The binder, a 94-residue minibinder, covers a mostly helical surface of a bacterial DUF7674 domain-containing protein, where aromatic and aliphatic side chains lie among charged ones. Every structure and outcome here comes from computation, with no assay behind it.

Target: MSKQQVPLDKFPSYWSELFPEFKESEEFDETNMGIPYTFLADFGRFFMDRLRKAGETDAVVKKTFTVMNEMFNDPATDPEVINLMQIELCEILASSKKGLALATKLLSGKSLEYLNMARKWLNPVNY

Starting binder: MIEVRFKMESRENAEFGADFFRKRLPDFEVRVVRDPEDPSKVLLVLRPLKDPSGREDVREFEVKDSGLPPEEARFLFFRMMRHVREVRELARRQ

Predicted starting complex, target first:
Amino acid sequence: MSKQQVPLDKFPSYWSELFPEFKESEEFDETNMGIPYTFLADFGRFFMDRLRKAGETDAVVKKTFTVMNEMFNDPATDPEVINLMQIELCEILASSKKGLALATKLLSGKSLEYLNMARKWLNPVNY
Amino acid sequence: MIEVRFKMESRENAEFGADFFRKRLPDFEVRVVRDPEDPSKVLLVLRPLKDPSGREDVREFEVKDSGLPPEEARFLFFRMMRHVREVRELARRQ
């Protein structure tokens, strides 16, 4: 199944095959394979640790941005997967000075739009 | 105990939010209850089913869920999800 046609319930299987390093990491919890949001949160911690330590030079970091650009900018991508990635990836990037700077540099088109939406959510105007 | 409470203006919005969170976070208990301090308000309450932390952390946010422009209304539960994600992280840590 191509990345553009991955439904929400198959996303954890798809994503874990893209990132074998994540499957071998301490953050990977196979009991979360049935909970896409919590699964991707586990990936988010793994990803952010690598981003903080090595930034753009880390292979996982590069690939994550590449896949985000491909999926967010493809109109065939499942809207539920778009929502998942906005919530669990864009917010953690927008919450980190280094993450935001790198994501602003490397994300384009719809990906950058979704990142900027997450920045608005972090502003507590309604709380 | 760790939980997050959203004090909302509309039971209809709170029930929609409960459905939104139950579908996405089956690892949380989600309840809609009357606000005991303000009968015009409703509490949408989320609590992780597993909380090994032993922490006492109850967070409450007022949500202005009525009168929103359409653009803001469509992001309401995405904004609320941020706080739920923080509680999920707290419950995970030991």

All edits are in the binder. Each design is made from, and compared with, the parent sequence, meaning the best so far.

Q: How does p.Arg24Ala/p.Glu89Arg/p.Arg92Ile affect affinity?

A: Predicted affinity decreases sharply, and the model cannot place the binder reliably. In the parent, Arg24 lies against target Tyr37 and pairs with target Glu80, while Glu89 pairs with target Arg45. Alanine removes one charge and arginine reverses the other, plausibly outweighing any relief from taking Arg92 away from the positive Arg45.

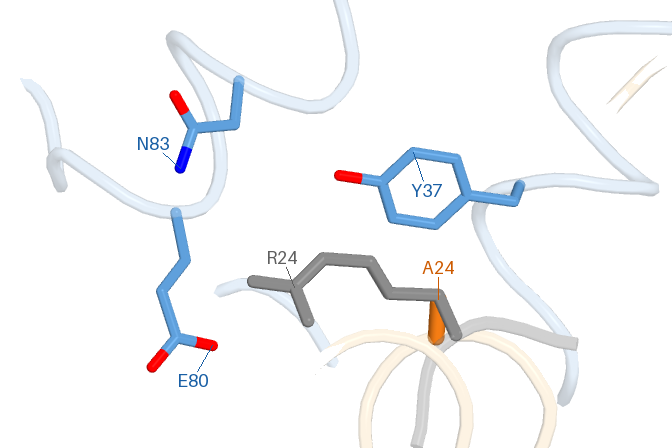
The p.Arg24Ala edit near target Tyr37 and Glu80, with the old side chain gray, the new one orange and target residues blue. The close-ups each come from a single predicted structure, whose polar contacts are dashed; the text goes by what most predictions agree on, which may be fewer bonds.

Q: What is the expected effect of p.Glu72Thr/p.Arg92Trp on binding?

A: It is expected to diminish binding greatly, leaving no dependable pose. Binder Glu72 has no steady target contact, and Arg92 rests against target Arg45. Tryptophan removes that like-charge pairing but may be too bulky for this polar spot.

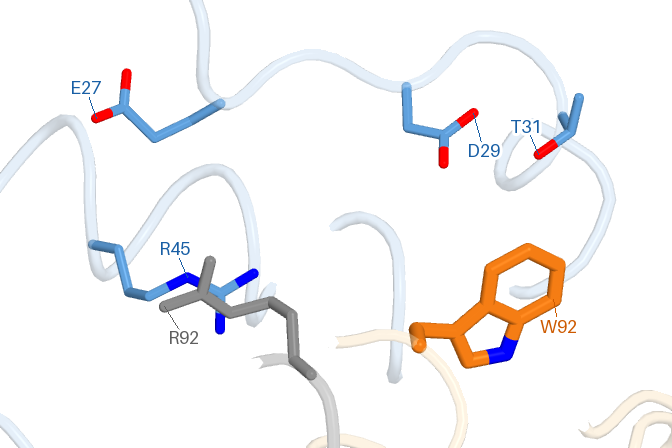
The p.Arg92Trp edit near target Glu27 and Arg45.

Q: Does p.Arg79Lys/p.Arg82Leu/p.Arg85Met favour binding or disfavour it?

A: The prediction strongly disfavours it, and docking becomes uncertain. Binder Arg79 leans on target Trp121, Arg82 hydrogen-bonds to the backbone of target Leu122, and Arg85 forms salt bridges with target Glu88 and Glu91. Leucine and methionine cannot supply those polar links, a likely cost.

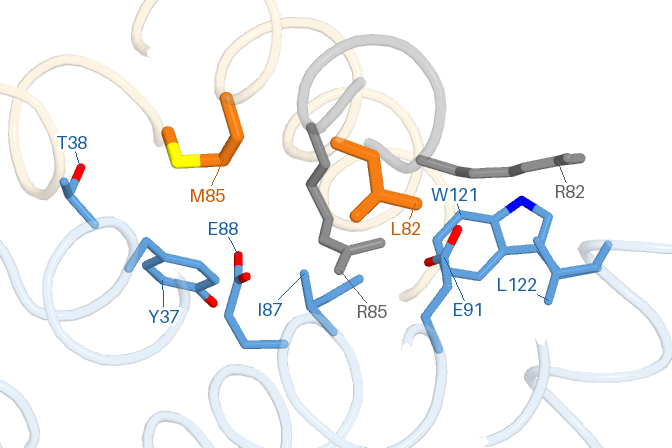
The p.Arg82Leu/p.Arg85Met edits near target Glu88, Glu91 and Leu122.

Q: Does p.Phe61Leu/p.Glu62Asp give better affinity than the parent sequence has?

A: No, predicted affinity is poorer. Binder position 61 stays off the target. Glu62 grazes target Asn126 and Tyr127, the shorter aspartate only Tyr127, and binder Met80 now settles against that tyrosine. These small shifts do not explain the decline.

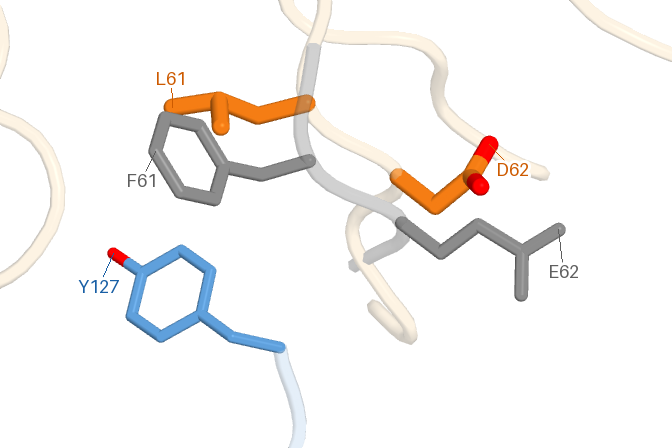
The p.Phe61Leu/p.Glu62Asp edits, shown with target Tyr127.

Q: Evaluate the effect of p.Arg24Gln/p.Arg79Val on affinity.

A: Computed affinity falls steeply, and no trustworthy complex emerges. Neutral glutamine cannot keep Arg24's salt bridge to target Glu80. Valine has less reach than Arg79 toward target Trp121 and suits a helix poorly. Either could contribute.

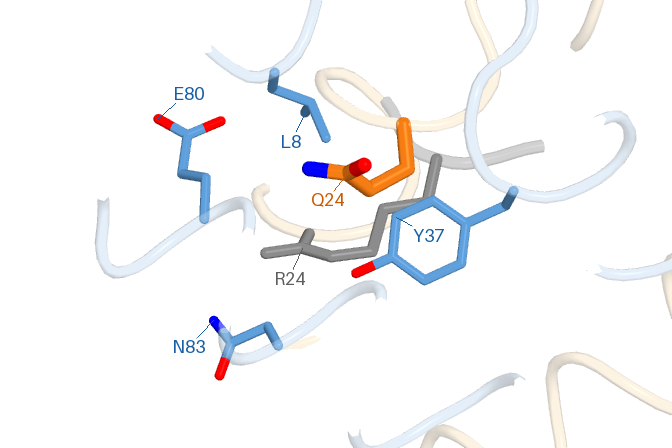
The p.Arg24Gln edit near target Tyr37 and Glu80.

Q: In brief, what should p.Phe78Ser/p.Met81Trp do to binding?

A: It is expected to weaken binding greatly, with the binder's placement unresolved. Binder Phe78 sits against target Asn83, Ile87 and Trp121, and Met81 against target Tyr37 and Ile87. Serine probably leaves a hollow in this hydrophobic centre, while tryptophan may crowd it.

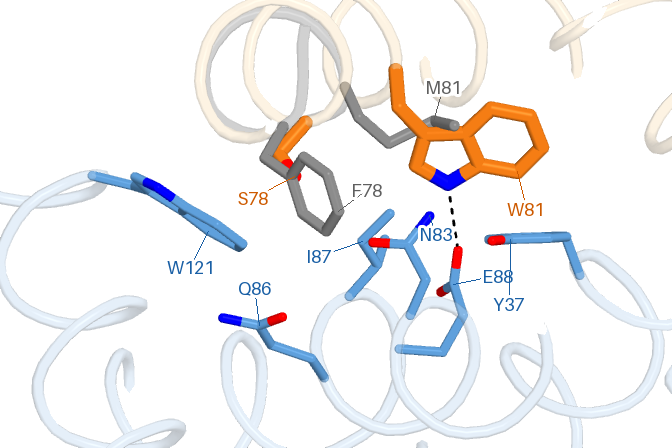
The p.Phe78Ser/p.Met81Trp edits near target Tyr37, Ile87 and Trp121.

Q: Is binding favoured or disfavoured by p.Phe75Val/p.Met80Asp/p.Arg92Leu?

A: It is heavily disfavoured in the model, which finds no convincing pose. Binder Phe75 covers target Met117 and Trp121, which valine may be too short to do. Aspartate adds charge where Met80 brushes target Tyr127, and leucine replaces the arginine beside target Arg45. Their separate effects are unknown.

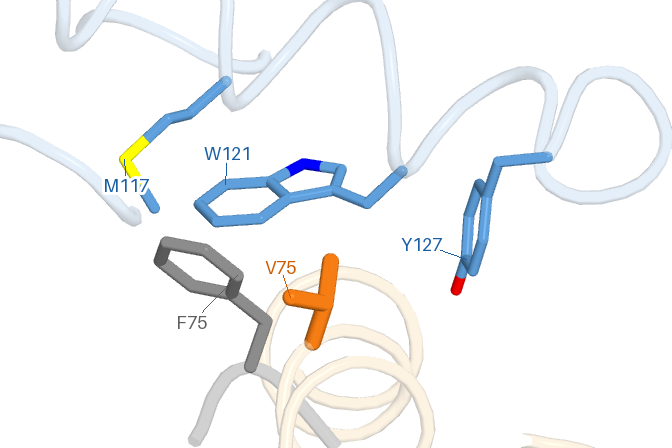
The p.Phe75Val edit near target Met117 and Trp121.

Q: Does p.Leu25Phe/p.Glu89Pro improve on the parent's affinity?

A: No, predicted affinity is far poorer, and the pose is uncertain. Binder Leu25 only skims target Tyr37 and Thr38. The likelier problem is proline, which removes Glu89's salt bridge to target Arg45 and can distort the binder's second helix.

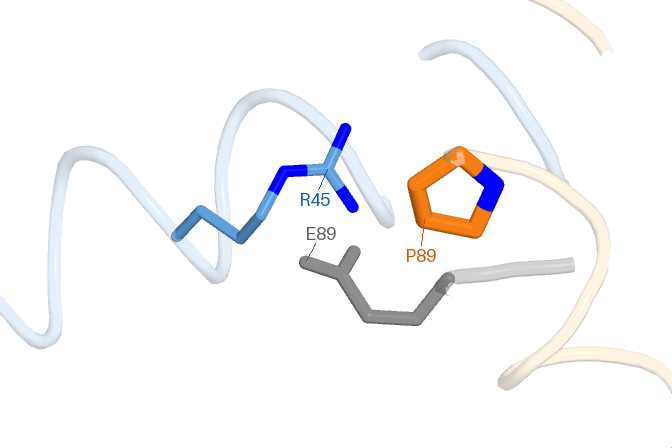
The p.Glu89Pro edit near target Arg45.

Q: What effect does p.Glu72Leu/p.Arg92Lys have on affinity?

A: Modelled affinity decreases sharply, with no reliable docking. Binder Glu72 makes no lasting target contact, and lysine keeps Arg92's charge beside target Arg45, so the contacts offer little explanation. Arginine's shape, or Glu72's role within the binder, may matter.

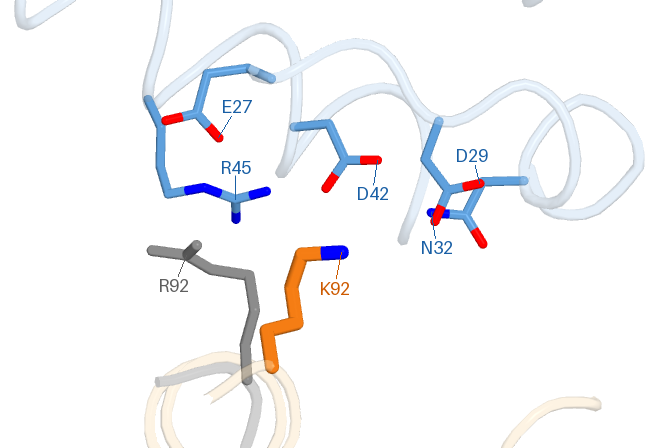
The p.Arg92Lys edit near target Glu27, Asp42 and Arg45.

Q: What is the expected effect of p.Phe75Leu/p.Glu89Pro/p.Arg92Glu?

A: It is expected to diminish binding greatly, and the complex is poorly defined. Leucine offers target Met117 and Trp121 less surface than Phe75 does. Glu92 could in principle attract target Arg45, but proline again removes the existing salt bridge and may bend the helix.

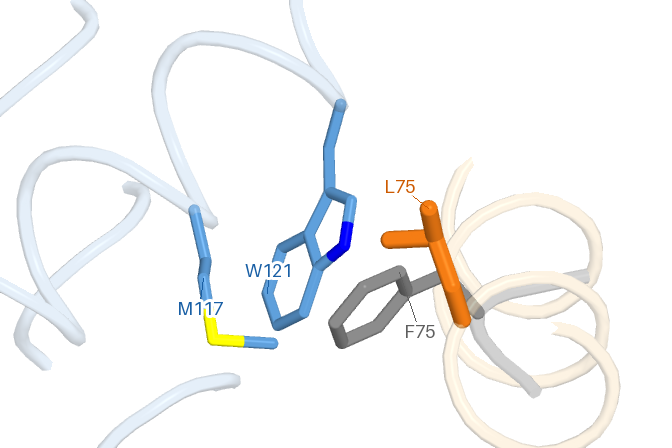
The p.Phe75Leu edit near target Met117 and Trp121.

Q: Does p.Phe75Met/p.Phe77Leu favour binding or disfavour it?

A: The prediction favours it, and this design becomes the parent sequence. Binder Met75 keeps the contacts with target Met117 and Trp121 and also reaches Lys120, perhaps because it is long and flexible. Binder Arg74 gains a hydrogen bond to target Gln86. Position 77 stays off the target, though Leu77 could help indirectly.

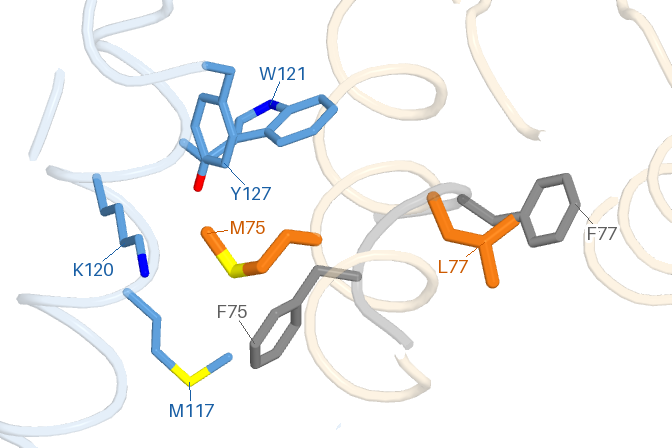
The p.Phe75Met/p.Phe77Leu edits, shown with target Met117, Lys120 and Trp121.

Q: Does p.Pro26Tyr/p.Arg82Phe give better affinity than the parent sequence has?

A: No, computed affinity is far poorer, and the binder has no settled placement. Binder Pro26 rests on target Ile35, and Arg82 now lies against target Glu91 and Leu122. Tyrosine may reshape the binder's loop, while phenylalanine offers that glutamate no positive charge.

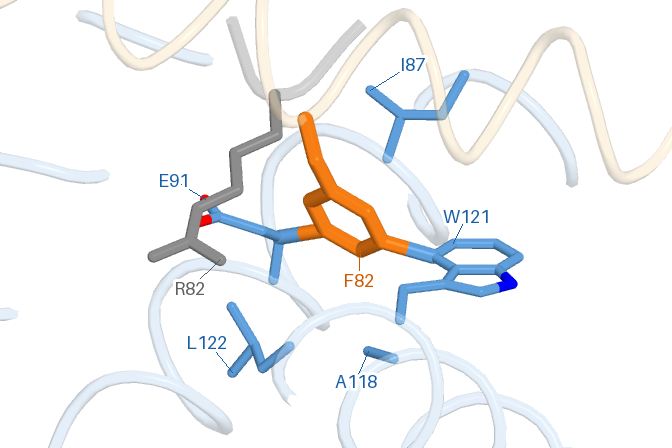
The p.Arg82Phe edit near target Glu91 and Leu122.

Q: Evaluate the effect of p.Met75Trp/p.Phe78Gln/p.Arg85Phe on affinity.

A: Predicted affinity drops steeply, without a credible pose. Tryptophan adds bulk where Met75 meets target Met117, Lys120 and Trp121. Glutamine puts a polar group where Phe78 covers target Ile87 and Trp121, and phenylalanine cannot keep Arg85's salt bridges to target Glu88 and Glu91. Any of these could hurt.

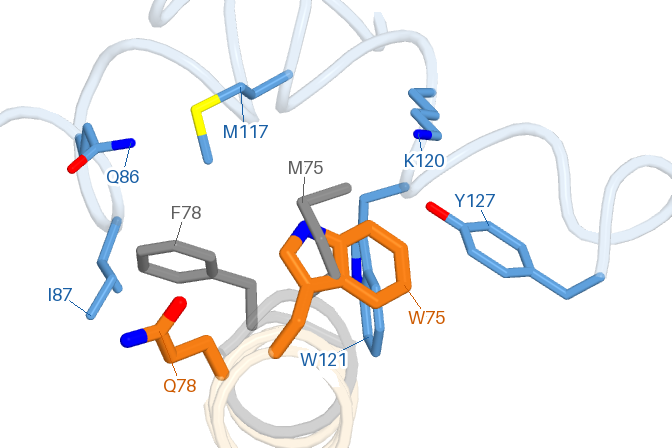
The p.Met75Trp/p.Phe78Gln edits, laid onto the parent's pose, near target Ile87, Met117 and Trp121.

Q: Briefly, what is expected of p.Arg74Leu/p.Arg79Tyr?

A: It is expected to diminish binding. Binder Arg74's hydrogen bonds to target Asn83 and Gln86 give way to glancing contacts, and Tyr79 lies on target Pro124 and Tyr127 instead of Trp121. Binder Arg88 loses its salt bridge to target Glu88. New hydrogen bonds, from Arg88 to target Thr38 and from Arg85 to the backbone of target Ile87, apparently do not compensate.

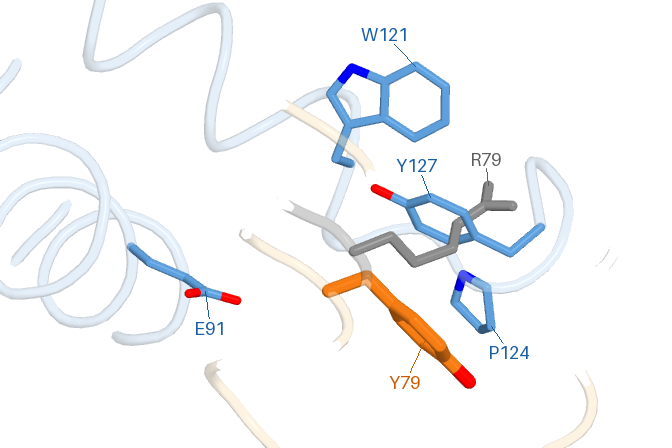
The p.Arg79Tyr edit near target Trp121, Pro124 and Tyr127.

Q: Is binding favoured or disfavoured by p.Asp27Tyr/p.Arg88Lys?

A: It is strongly disfavoured in the prediction, and the pose becomes doubtful. Binder Asp27 touches target Ile35 and hydrogen-bonds to target Thr38, a fit that bulky tyrosine may spoil. Binder Arg88 meets target Thr38 and Glu88, and lysine keeps its charge with less reach.

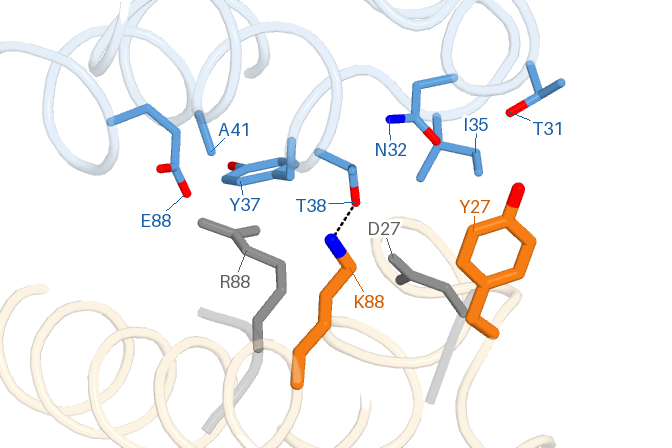
The p.Asp27Tyr/p.Arg88Lys edits near target Ile35, Thr38 and Glu88.

Q: Does p.Pro69Ser/p.Arg74Val/p.Arg79Met improve on the parent's affinity?

A: No, modelled affinity is far poorer. Binder position 69 remains off the target, Val74 loses hold of target Asn83 and Gln86, and Met79 of target Trp121. Binder Met75 leaves target Met117, and binder Arg88 parts from target Glu88. Although Arg85 gains a hydrogen bond to the backbone of target Ile87, this end of the helix seems to loosen.

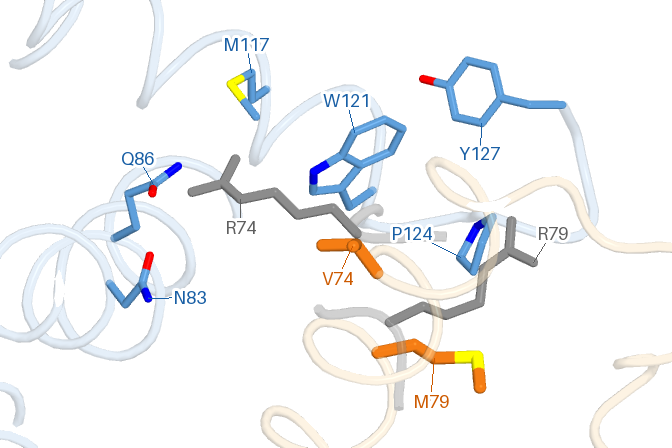
The p.Arg74Val/p.Arg79Met edits, shown with target Asn83, Gln86 and Trp121.

Q: How does p.Phe20Trp/p.Arg74Pro/p.Met75Lys affect affinity?

A: Predicted affinity increases, making this the parent sequence. Binder Phe20 only grazes target Ile87, whereas the larger Trp20 presses on both Tyr37 and Ile87. Lys75 stays on target Trp121, Pro74 skims it, and binder Phe78 extends to target Glu91, Ala118 and Leu122. This fuller packing may outweigh the loss of Arg74's hydrogen bonds, Arg79's packing on Trp121 and binder Arg88's salt bridge, though no edit can be credited alone.

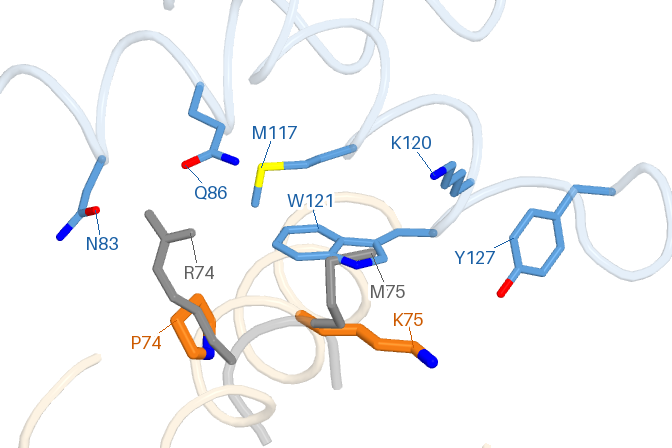
The p.Arg74Pro/p.Met75Lys edits, shown with target Gln86, Met117 and Trp121.

Q: What is the expected effect of p.Phe78Tyr/p.Arg85Phe on binding?

A: It is expected to diminish binding greatly, with no secure placement. Binder Phe78 nestles among target Ile87, Glu91, Ala118, Trp121 and Leu122, where an added hydroxyl may fit badly. Replacing Arg85 forfeits its salt bridges to target Glu88 and Glu91 and its hydrogen bond to the backbone of target Ile87.

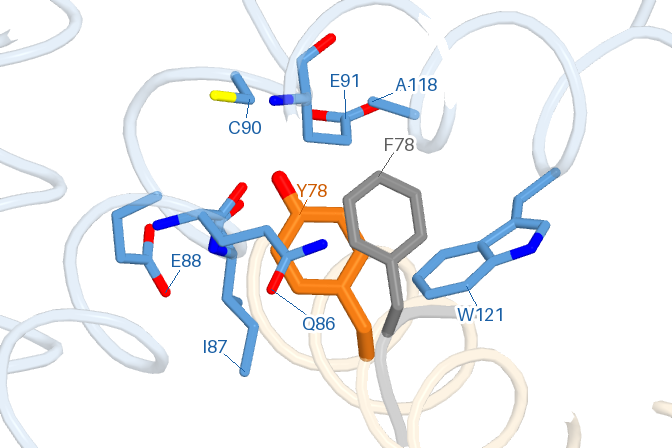
The p.Phe78Tyr edit, laid onto the parent's pose, near target Ile87, Glu91, Ala118 and Trp121.

Q: Does p.Phe28Met/p.Arg79Leu favour binding or disfavour it?

A: The prediction favours it, and both edits are kept. Binder position 28 stays off the target, and Leu79 trades Arg79's hydrogen bond to the backbone of target Trp121 for light contact with Trp121 and Leu122. Binder Arg85 now rests on target Ala41 and Arg92 pairs with target Glu27, while Arg88 loses its hydrogen bond to target Thr38. The benefit may therefore be indirect.

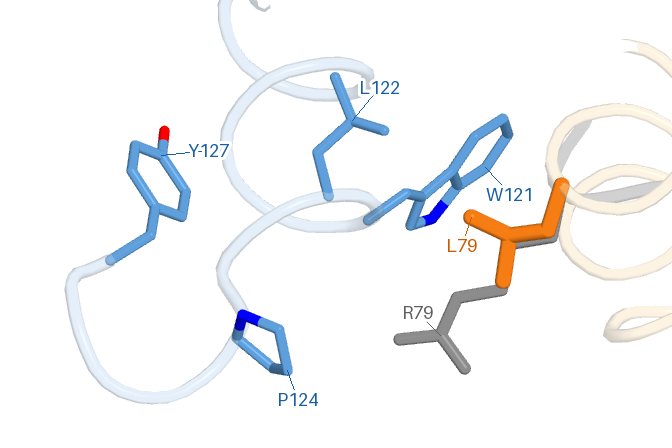
The p.Arg79Leu edit near target Trp121 and Leu122.

That design is the best overall. It carries p.Phe20Trp/p.Phe28Met/p.Arg74Pro/p.Phe75Lys/p.Phe77Leu/p.Arg79Leu, has a confidently modelled interface and is predicted to bind far better than the start.

Final binder: MIEVRFKMESRENAEFGADWFRKRLPDMEVRVVRDPEDPSKVLLVLRPLKDPSGREDVREFEVKDSGLPPEEAPKLLFLMMRHVREVRELARRQ

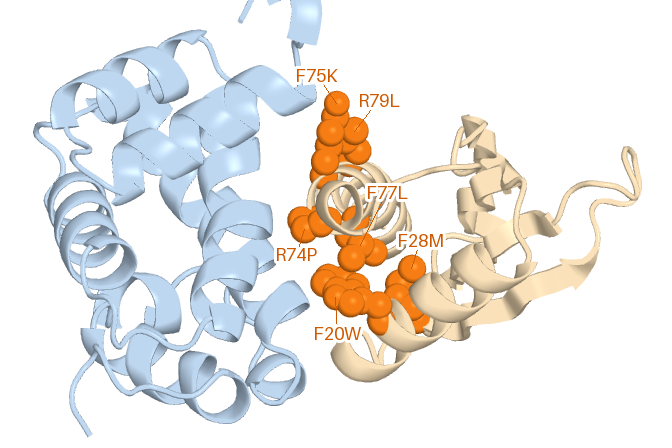
The whole final complex, with the target pale blue, the binder pale orange and side chains that differ from the start as orange spheres.

Because edits always come in groups, the preferences at each position are inferences. The predictions favour a hydrophobic centre, with binder Trp20 and Met81 on target Tyr37 and Ile87, and Phe78 between target Ile87 and Trp121. A long, unbranched methionine or lysine at binder position 75 suits Trp121, while positions 74 and 79 can give up arginine in some combinations.

Around that centre, they favour matched charges: binder Arg24 for target Glu80, Arg82 for Glu91, Arg85 for Glu88 and Glu91, Glu89 for Arg45, and Arg92 for Glu27, despite the nearby Arg45. They also favour compact binder Pro26 and Asp27 against target Ile35, with Asp27 and binder Arg88 meeting target Thr38. The changes to avoid, by these predictions, are removing those charges, making binder position 78 polar, adding bulk at 26, 27 or 81, and placing proline at 89.